Target, the transcriptional repressor NrdR of Corynebacterium glutamicum: MYCPFCQHDHSKVIDSRVIDAGSAIRRRRECSKCEGRFTTIEKAVLLVVKRNGVTEPFSREKVVTGVRRACQGRDVSDDALKRLAQQVEETVRSNGSSQVRANDIGLAILDPLRELDEVAYLRFASVYKSFDSADDFEKEIRLMRRRGRD

Starting minibinder, 63 residues: DDDEDFLIIIKEDWEKNYVVYFDPDNLDNIRVYFVDLDDGSDEEKFVATFSSVDELVEWLKKQ

The site is mostly helical. The binder's first strand lies along target Ala70, Arg123 and Val127, and the loop that follows reaches target Lys50, Lys62 and Ile105. Its second strand and helix meet a nonpolar patch around target Phe137. All structures and binding outcomes here are computed, not measured. Each variant is compared with the reference, the best design so far, which is initially the starting sequence.

Problem 1. Binder loop residue Glu15 forms salt bridges with target Lys50 and Lys62 but lies near the like-charged Glu56. Does p.Glu15Arg reduce predicted affinity?

Solution. No, predicted affinity stays about the same, and the reference stands. Arg15 gives up the salt bridges and sits near the positive charge of target Lys62, yet still packs against that residue and hydrogen-bonds to its backbone and to Thr65. These gains and losses may cancel.

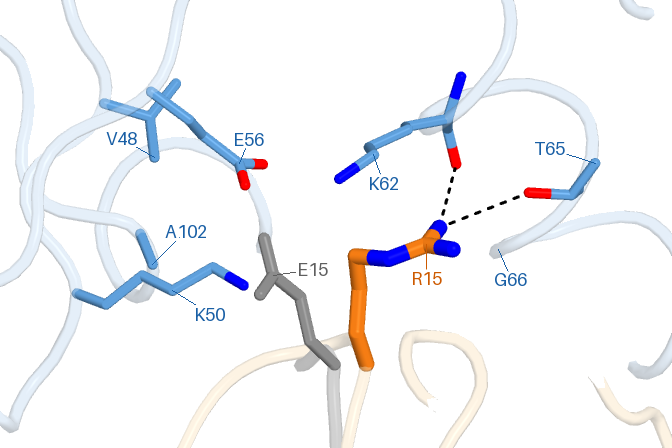
Close-up of p.Glu15Arg, with the old side chain gray, the new one orange, and target residues including Lys50, Glu56, Lys62 and Thr65 blue. Here and below, any dashes link polar atoms that lie close in one sampled model; some don't hold up in repeat predictions, and the text doesn't count them.

Problem 2. Phe22, on the binder's second strand, rests against target Phe137 and Ile141. What is the expected binding outcome of p.Phe22Ala?

Solution. Probably unchanged binding, so Phe22 stays. Ala22 still touches target Phe137, while binder Pro24 picks up Ile141 and binder Asp23 gains a salt bridge to Arg145. These neighbors may compensate for the missing ring.

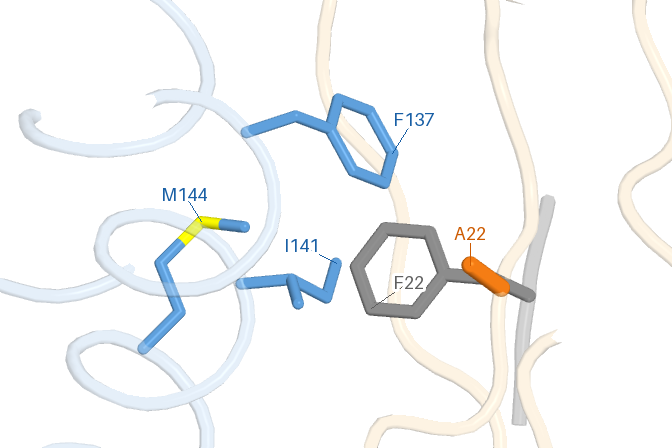
The p.Phe22Ala mutation beside target Phe137, Ile141 and Met144.

Problem 3. Ile8, on the binder's first strand, touches target Arg69 and Ala70, and its backbone hydrogen-bonds to Arg123 and Ser126. True or false: p.Ile8Met weakens predicted binding.

Solution. False, predicted binding strengthens, and this variant becomes the reference. Met8 leaves target Arg69, keeps Ala70, packs against Arg123 and Phe124, and adds a backbone-to-backbone hydrogen bond with Val127. Binder Leu7 also gains contact with target Ser126, and binder Trp14 with Phe124. The longer, unbranched side chain probably reaches farther and lets the strand settle closer.

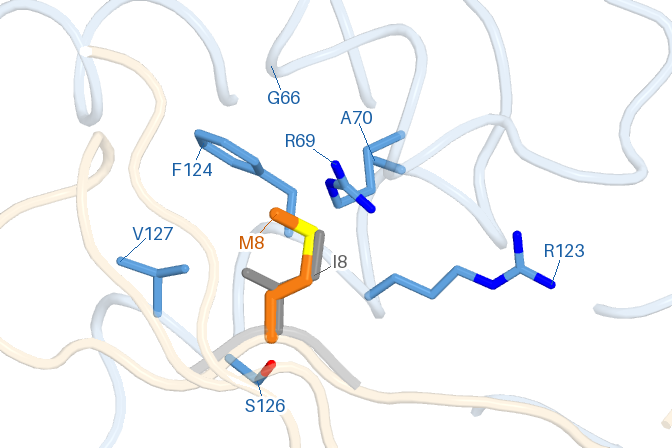
The p.Ile8Met mutation among target Ala70, Arg123, Phe124 and Val127.

Problem 4. Binder Met8 now lies against target Ala70, Arg123 and Phe124. Would p.Met8Val be predicted to mature affinity?

Solution. No, it sharply erodes predicted affinity, and Met8 is kept. Val8 retains only the hydrogen bond to target Ser126, losing the packing and the backbone pairing with Arg123 and Val127. Branched like isoleucine but shorter, valine seems unable to fill the space that methionine reaches.

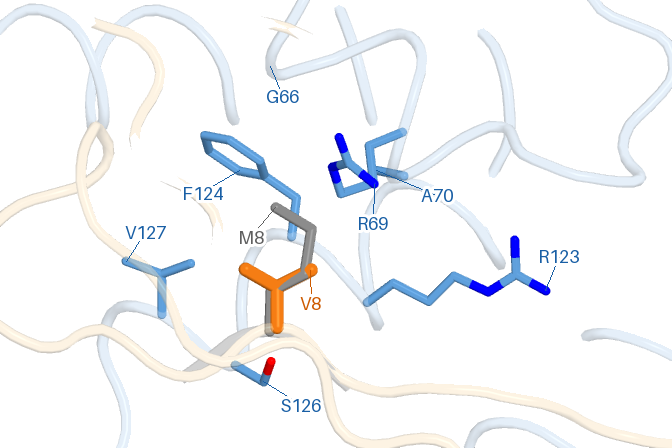
The p.Met8Val mutation among target Ala70, Arg123, Phe124 and Ser126.

Problem 5. Leu56, in the binder's helix, contacts target Phe137. Is p.Leu56Ala expected to make the binder stickier?

Solution. No, it is predicted to be less sticky, so Leu56 remains. Ala56 has no lasting contact with the target, and binder Val57 loses target Asp132. A methyl group is probably too short to bridge from the helix to the aromatic ring.

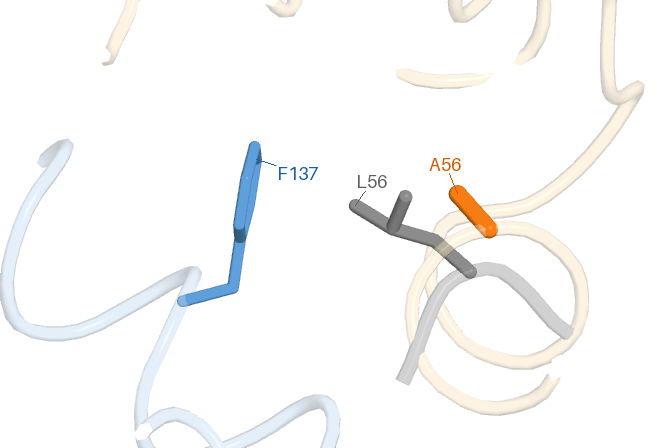
The p.Leu56Ala mutation beside target Phe137.

Problem 6. Val53, in the same binder helix, touches target Ala134 and Phe137. Could p.Val53Ala cost the binder some of its modelled grip?

Solution. No, the modelled grip stays much as before, and the reference is unchanged. Ala53 keeps target Ala134 but loses Phe137, which binder Leu27 now touches, perhaps making up the difference.

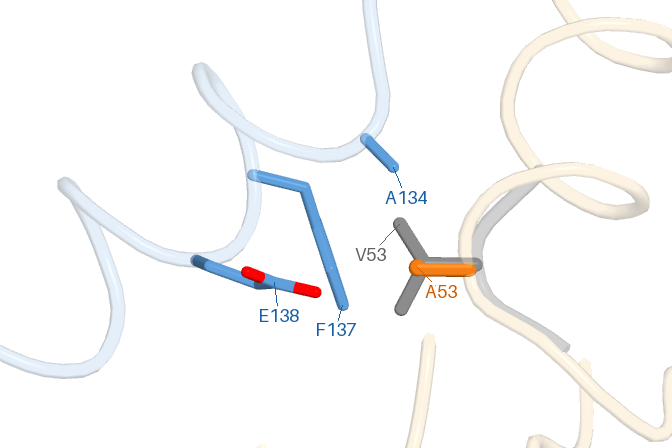
The p.Val53Ala mutation near target Ala134, Phe137 and Glu138.

Problem 7. Binder Phe22 lies against target Phe137 and Ile141. Does p.Phe22Gln reduce predicted affinity?

Solution. Yes, predicted affinity falls, and the mutation is dropped. Gln22 hydrogen-bonds to target Arg145 but leaves both nonpolar partners. The salt bridges from binder Asp5 to target Arg123 and from binder Asp25 to Arg145 also disappear. Since alanine is tolerated here, the likely trouble is a polar amide beside a hydrophobic patch, more than the loss of the ring.

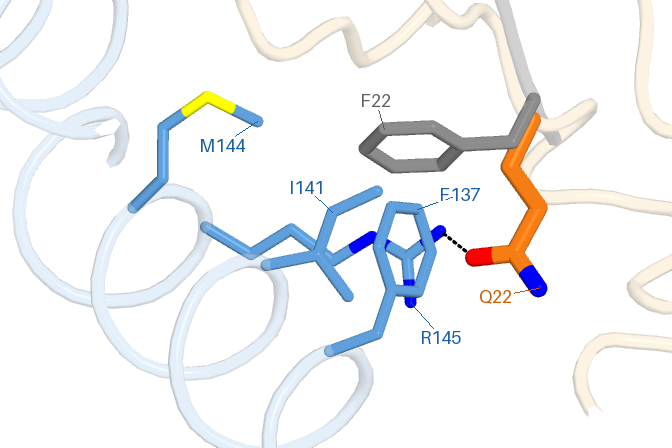
The p.Phe22Gln mutation near target Phe137, Ile141 and Arg145.

Problem 8. Ile10, on the binder's first strand, contacts target Val127. What is the expected binding outcome of p.Ile10Ala?

Solution. Binding is expected to improve, and Ala10 joins Met8 in the reference. Alanine still touches target Val127, while binder Glu12 loses a backbone hydrogen bond to Arg51. These contacts do not explain the gain, though a smaller side chain might ease crowding.

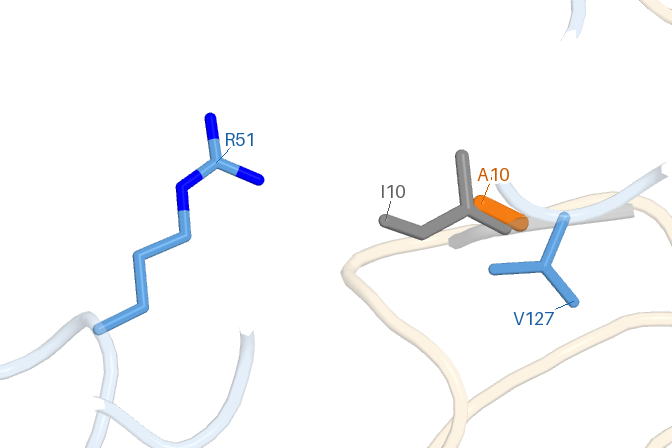
The p.Ile10Ala mutation with target Arg51 and Val127.

Problem 9. Leu60, in the binder's helix, only grazes target Phe131. True or false: p.Leu60Tyr weakens predicted binding.

Solution. False; predicted binding hardly shifts, and Leu60 stays. Tyr60 does settle against target Phe131, but binder Pro24 loses its hydrogen bond to Arg145 and binder Val57 loses Asp132. Such losses may offset the new aromatic contact.

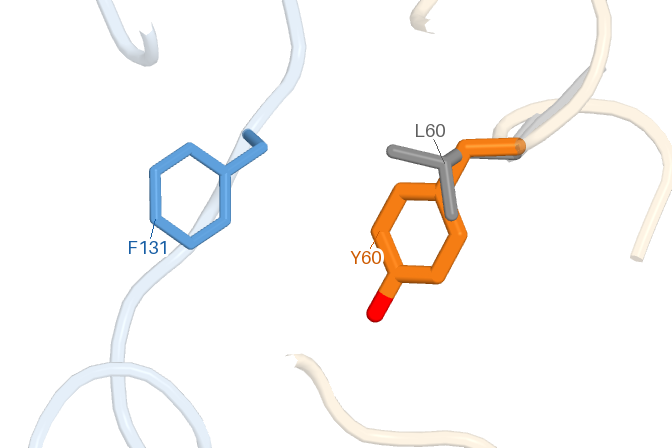
The p.Leu60Tyr mutation beside target Phe131.

Problem 10. Binder Val53 sits against target Ala134 and Phe137. Would p.Val53Phe count as affinity-maturing in the predictions?

Solution. No, predicted affinity stays flat, and Val53 is retained. Phe53 keeps both partners and adds target Ile141. Binder Val57 and Leu60 gain contact with target Phe137 as binder Val20 and Phe22 lose it. As with alanine, packing seems to be redistributed without net benefit.

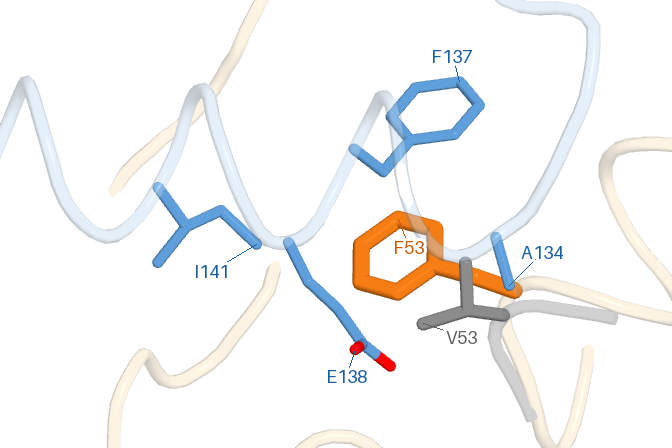
The p.Val53Phe mutation near target Ala134, Phe137 and Ile141.

Problem 11. Binder Glu15 pairs with target Lys50 and Lys62. Does p.Glu15Phe make the modelled binder stickier?

Solution. No, it is modelled as less sticky, so Glu15 stays. Phe15 packs against target Lys50 and Ala102 but loses both salt bridges and the packing on Lys62. Unlike arginine, the ring offers no replacement hydrogen bonds, which may be why it suits this charged patch less well.

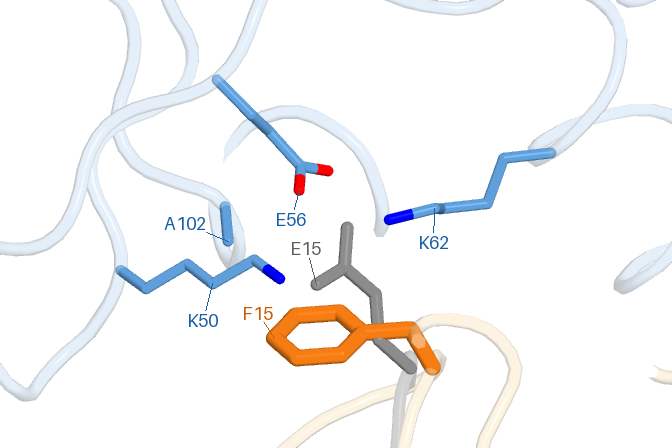
The p.Glu15Phe mutation among target Lys50, Glu56, Lys62 and Ala102.

Problem 12. Val35, on the binder's third strand, leans on target Arg69. Could p.Val35Leu loosen the predicted grip?

Solution. No, the predicted grip is about the same, and the reference holds. Leu35 only brushes target Arg69 and binder Glu44 stops packing there, but binder Tyr21 gains a hydrogen bond to it. This flexible arginine appears to accept different partners.

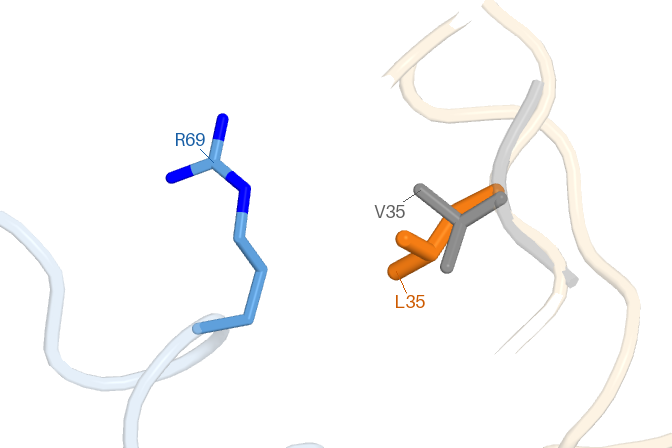
The p.Val35Leu mutation beside target Arg69.

Problem 13. Besides its salt bridges, binder Glu15 packs along target Lys62. Does p.Glu15Asp reduce computed affinity?

Solution. Yes, computed affinity drops, and glutamate is kept. Asp15 makes the same kinds of contact, so these do not explain the drop. Nearby, binder Asp13 gains contacts with target Arg51 and Ala102, and binder Lys16 comes close to the like-charged Lys50. The shorter side chain may draw the loop into a less favorable position.

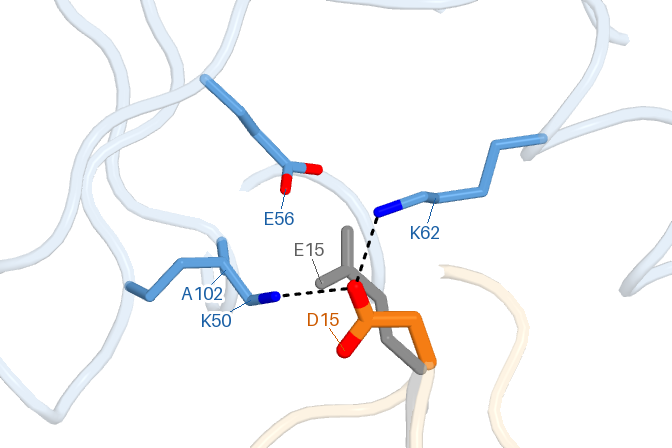
The p.Glu15Asp mutation among target Lys50, Glu56 and Lys62.

Problem 14. Phe6, on the binder's first strand, lies against target Ala70, Gln72 and Arg123. What is the expected binding outcome of p.Phe6Asp?

Solution. Greatly diminished binding is expected, and Phe6 remains. Asp6 forms salt bridges with target Arg69 and Arg123 and still packs against the latter, but loses Ala70 and Gln72. The charge pairs probably cannot repay the lost ring packing and the cost of stripping water from a carboxylate.

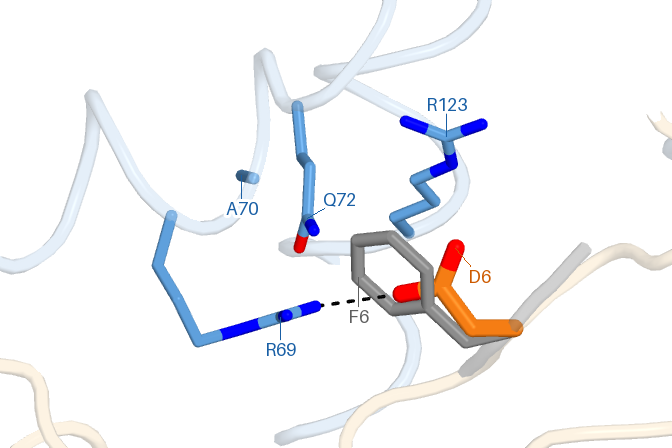
The p.Phe6Asp mutation among target Arg69, Ala70, Gln72 and Arg123.

Problem 15. Asp5, on the same binder strand, forms a salt bridge with target Arg123 and touches Met144. True or false: p.Asp5Glu weakens predicted binding.

Solution. False; predicted binding barely moves, and Asp5 stays. Glu5 preserves both interactions, suggesting that this position has room for either acid.

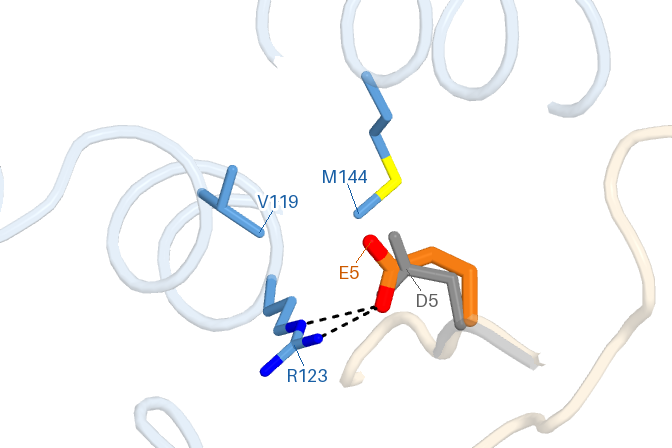
The p.Asp5Glu mutation near target Val119, Arg123 and Met144.

Problem 16. Leu7, on the binder's first strand, sits among target Ser126, Phe137, Glu140 and Met144. Would p.Leu7Trp be predicted to mature affinity?

Solution. No, it severely erodes predicted affinity, and Leu7 is kept. Trp7 retains target Phe137 and Met144 and gains Ile141, but loses Ser126 and Glu140. Binder Val20 and Phe22 cede target Phe137 to binder Val57 and Leu60, though that exchange also occurs without penalty in p.Val53Phe. The likelier cause is a poor fit of the bulky indole in leucine's space.

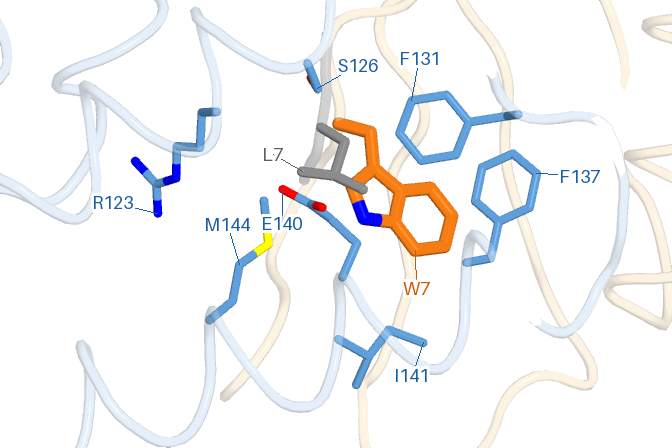
The p.Leu7Trp mutation among target Ser126, Phe137, Glu140, Ile141 and Met144.

The best design overall carries p.Ile8Met and p.Ile10Ala. It is predicted to bind far better than the start, and its interface is modelled with confidence.

Final sequence: DDDEDFLMIAKEDWEKNYVVYFDPDNLDNIRVYFVDLDDGSDEEKFVATFSSVDELVEWLKKQ

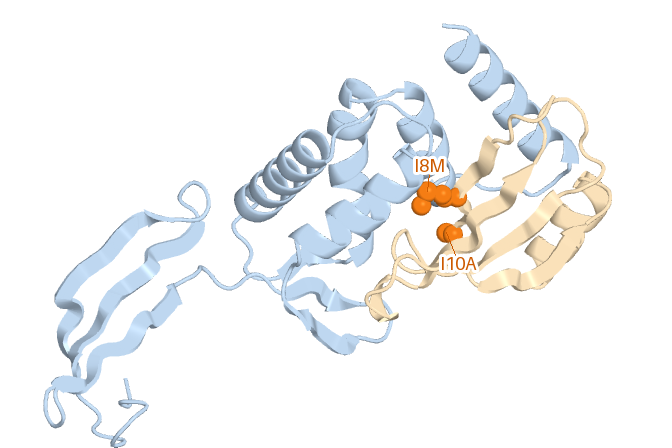
The whole final complex, with the target pale blue, the binder pale orange, and the side chains changed by p.Ile8Met and p.Ile10Ala as orange spheres.

Against this target, the predictions favor a first strand whose backbone hydrogen-bonds to target Arg123, Ser126 and Val127 and whose nonpolar side chains are closely matched to their spaces. On the binder, that means an aromatic ring at 6, a medium-sized leucine at 7, a long, flexible methionine at 8 and a small alanine at 10. Around target Phe137, they favor leucine at binder position 56 and a nonpolar residue, large or small, at 22. Near target Lys62, binder position 15 does best with a long side chain able to make polar contacts, either glutamate or arginine. Binder Trp14 also lies among hydrophobic target residues, including Val63, Ile105 and Ile109, although no variant tests its contribution.

Binder positions 5, 35, 53 and 60 tolerate the mutations tried, without predicted gain. The predictions argue most strongly against aspartate at 6, tryptophan at 7 and valine at 8, and also against phenylalanine or aspartate at 15, glutamine at 22 and alanine at 56.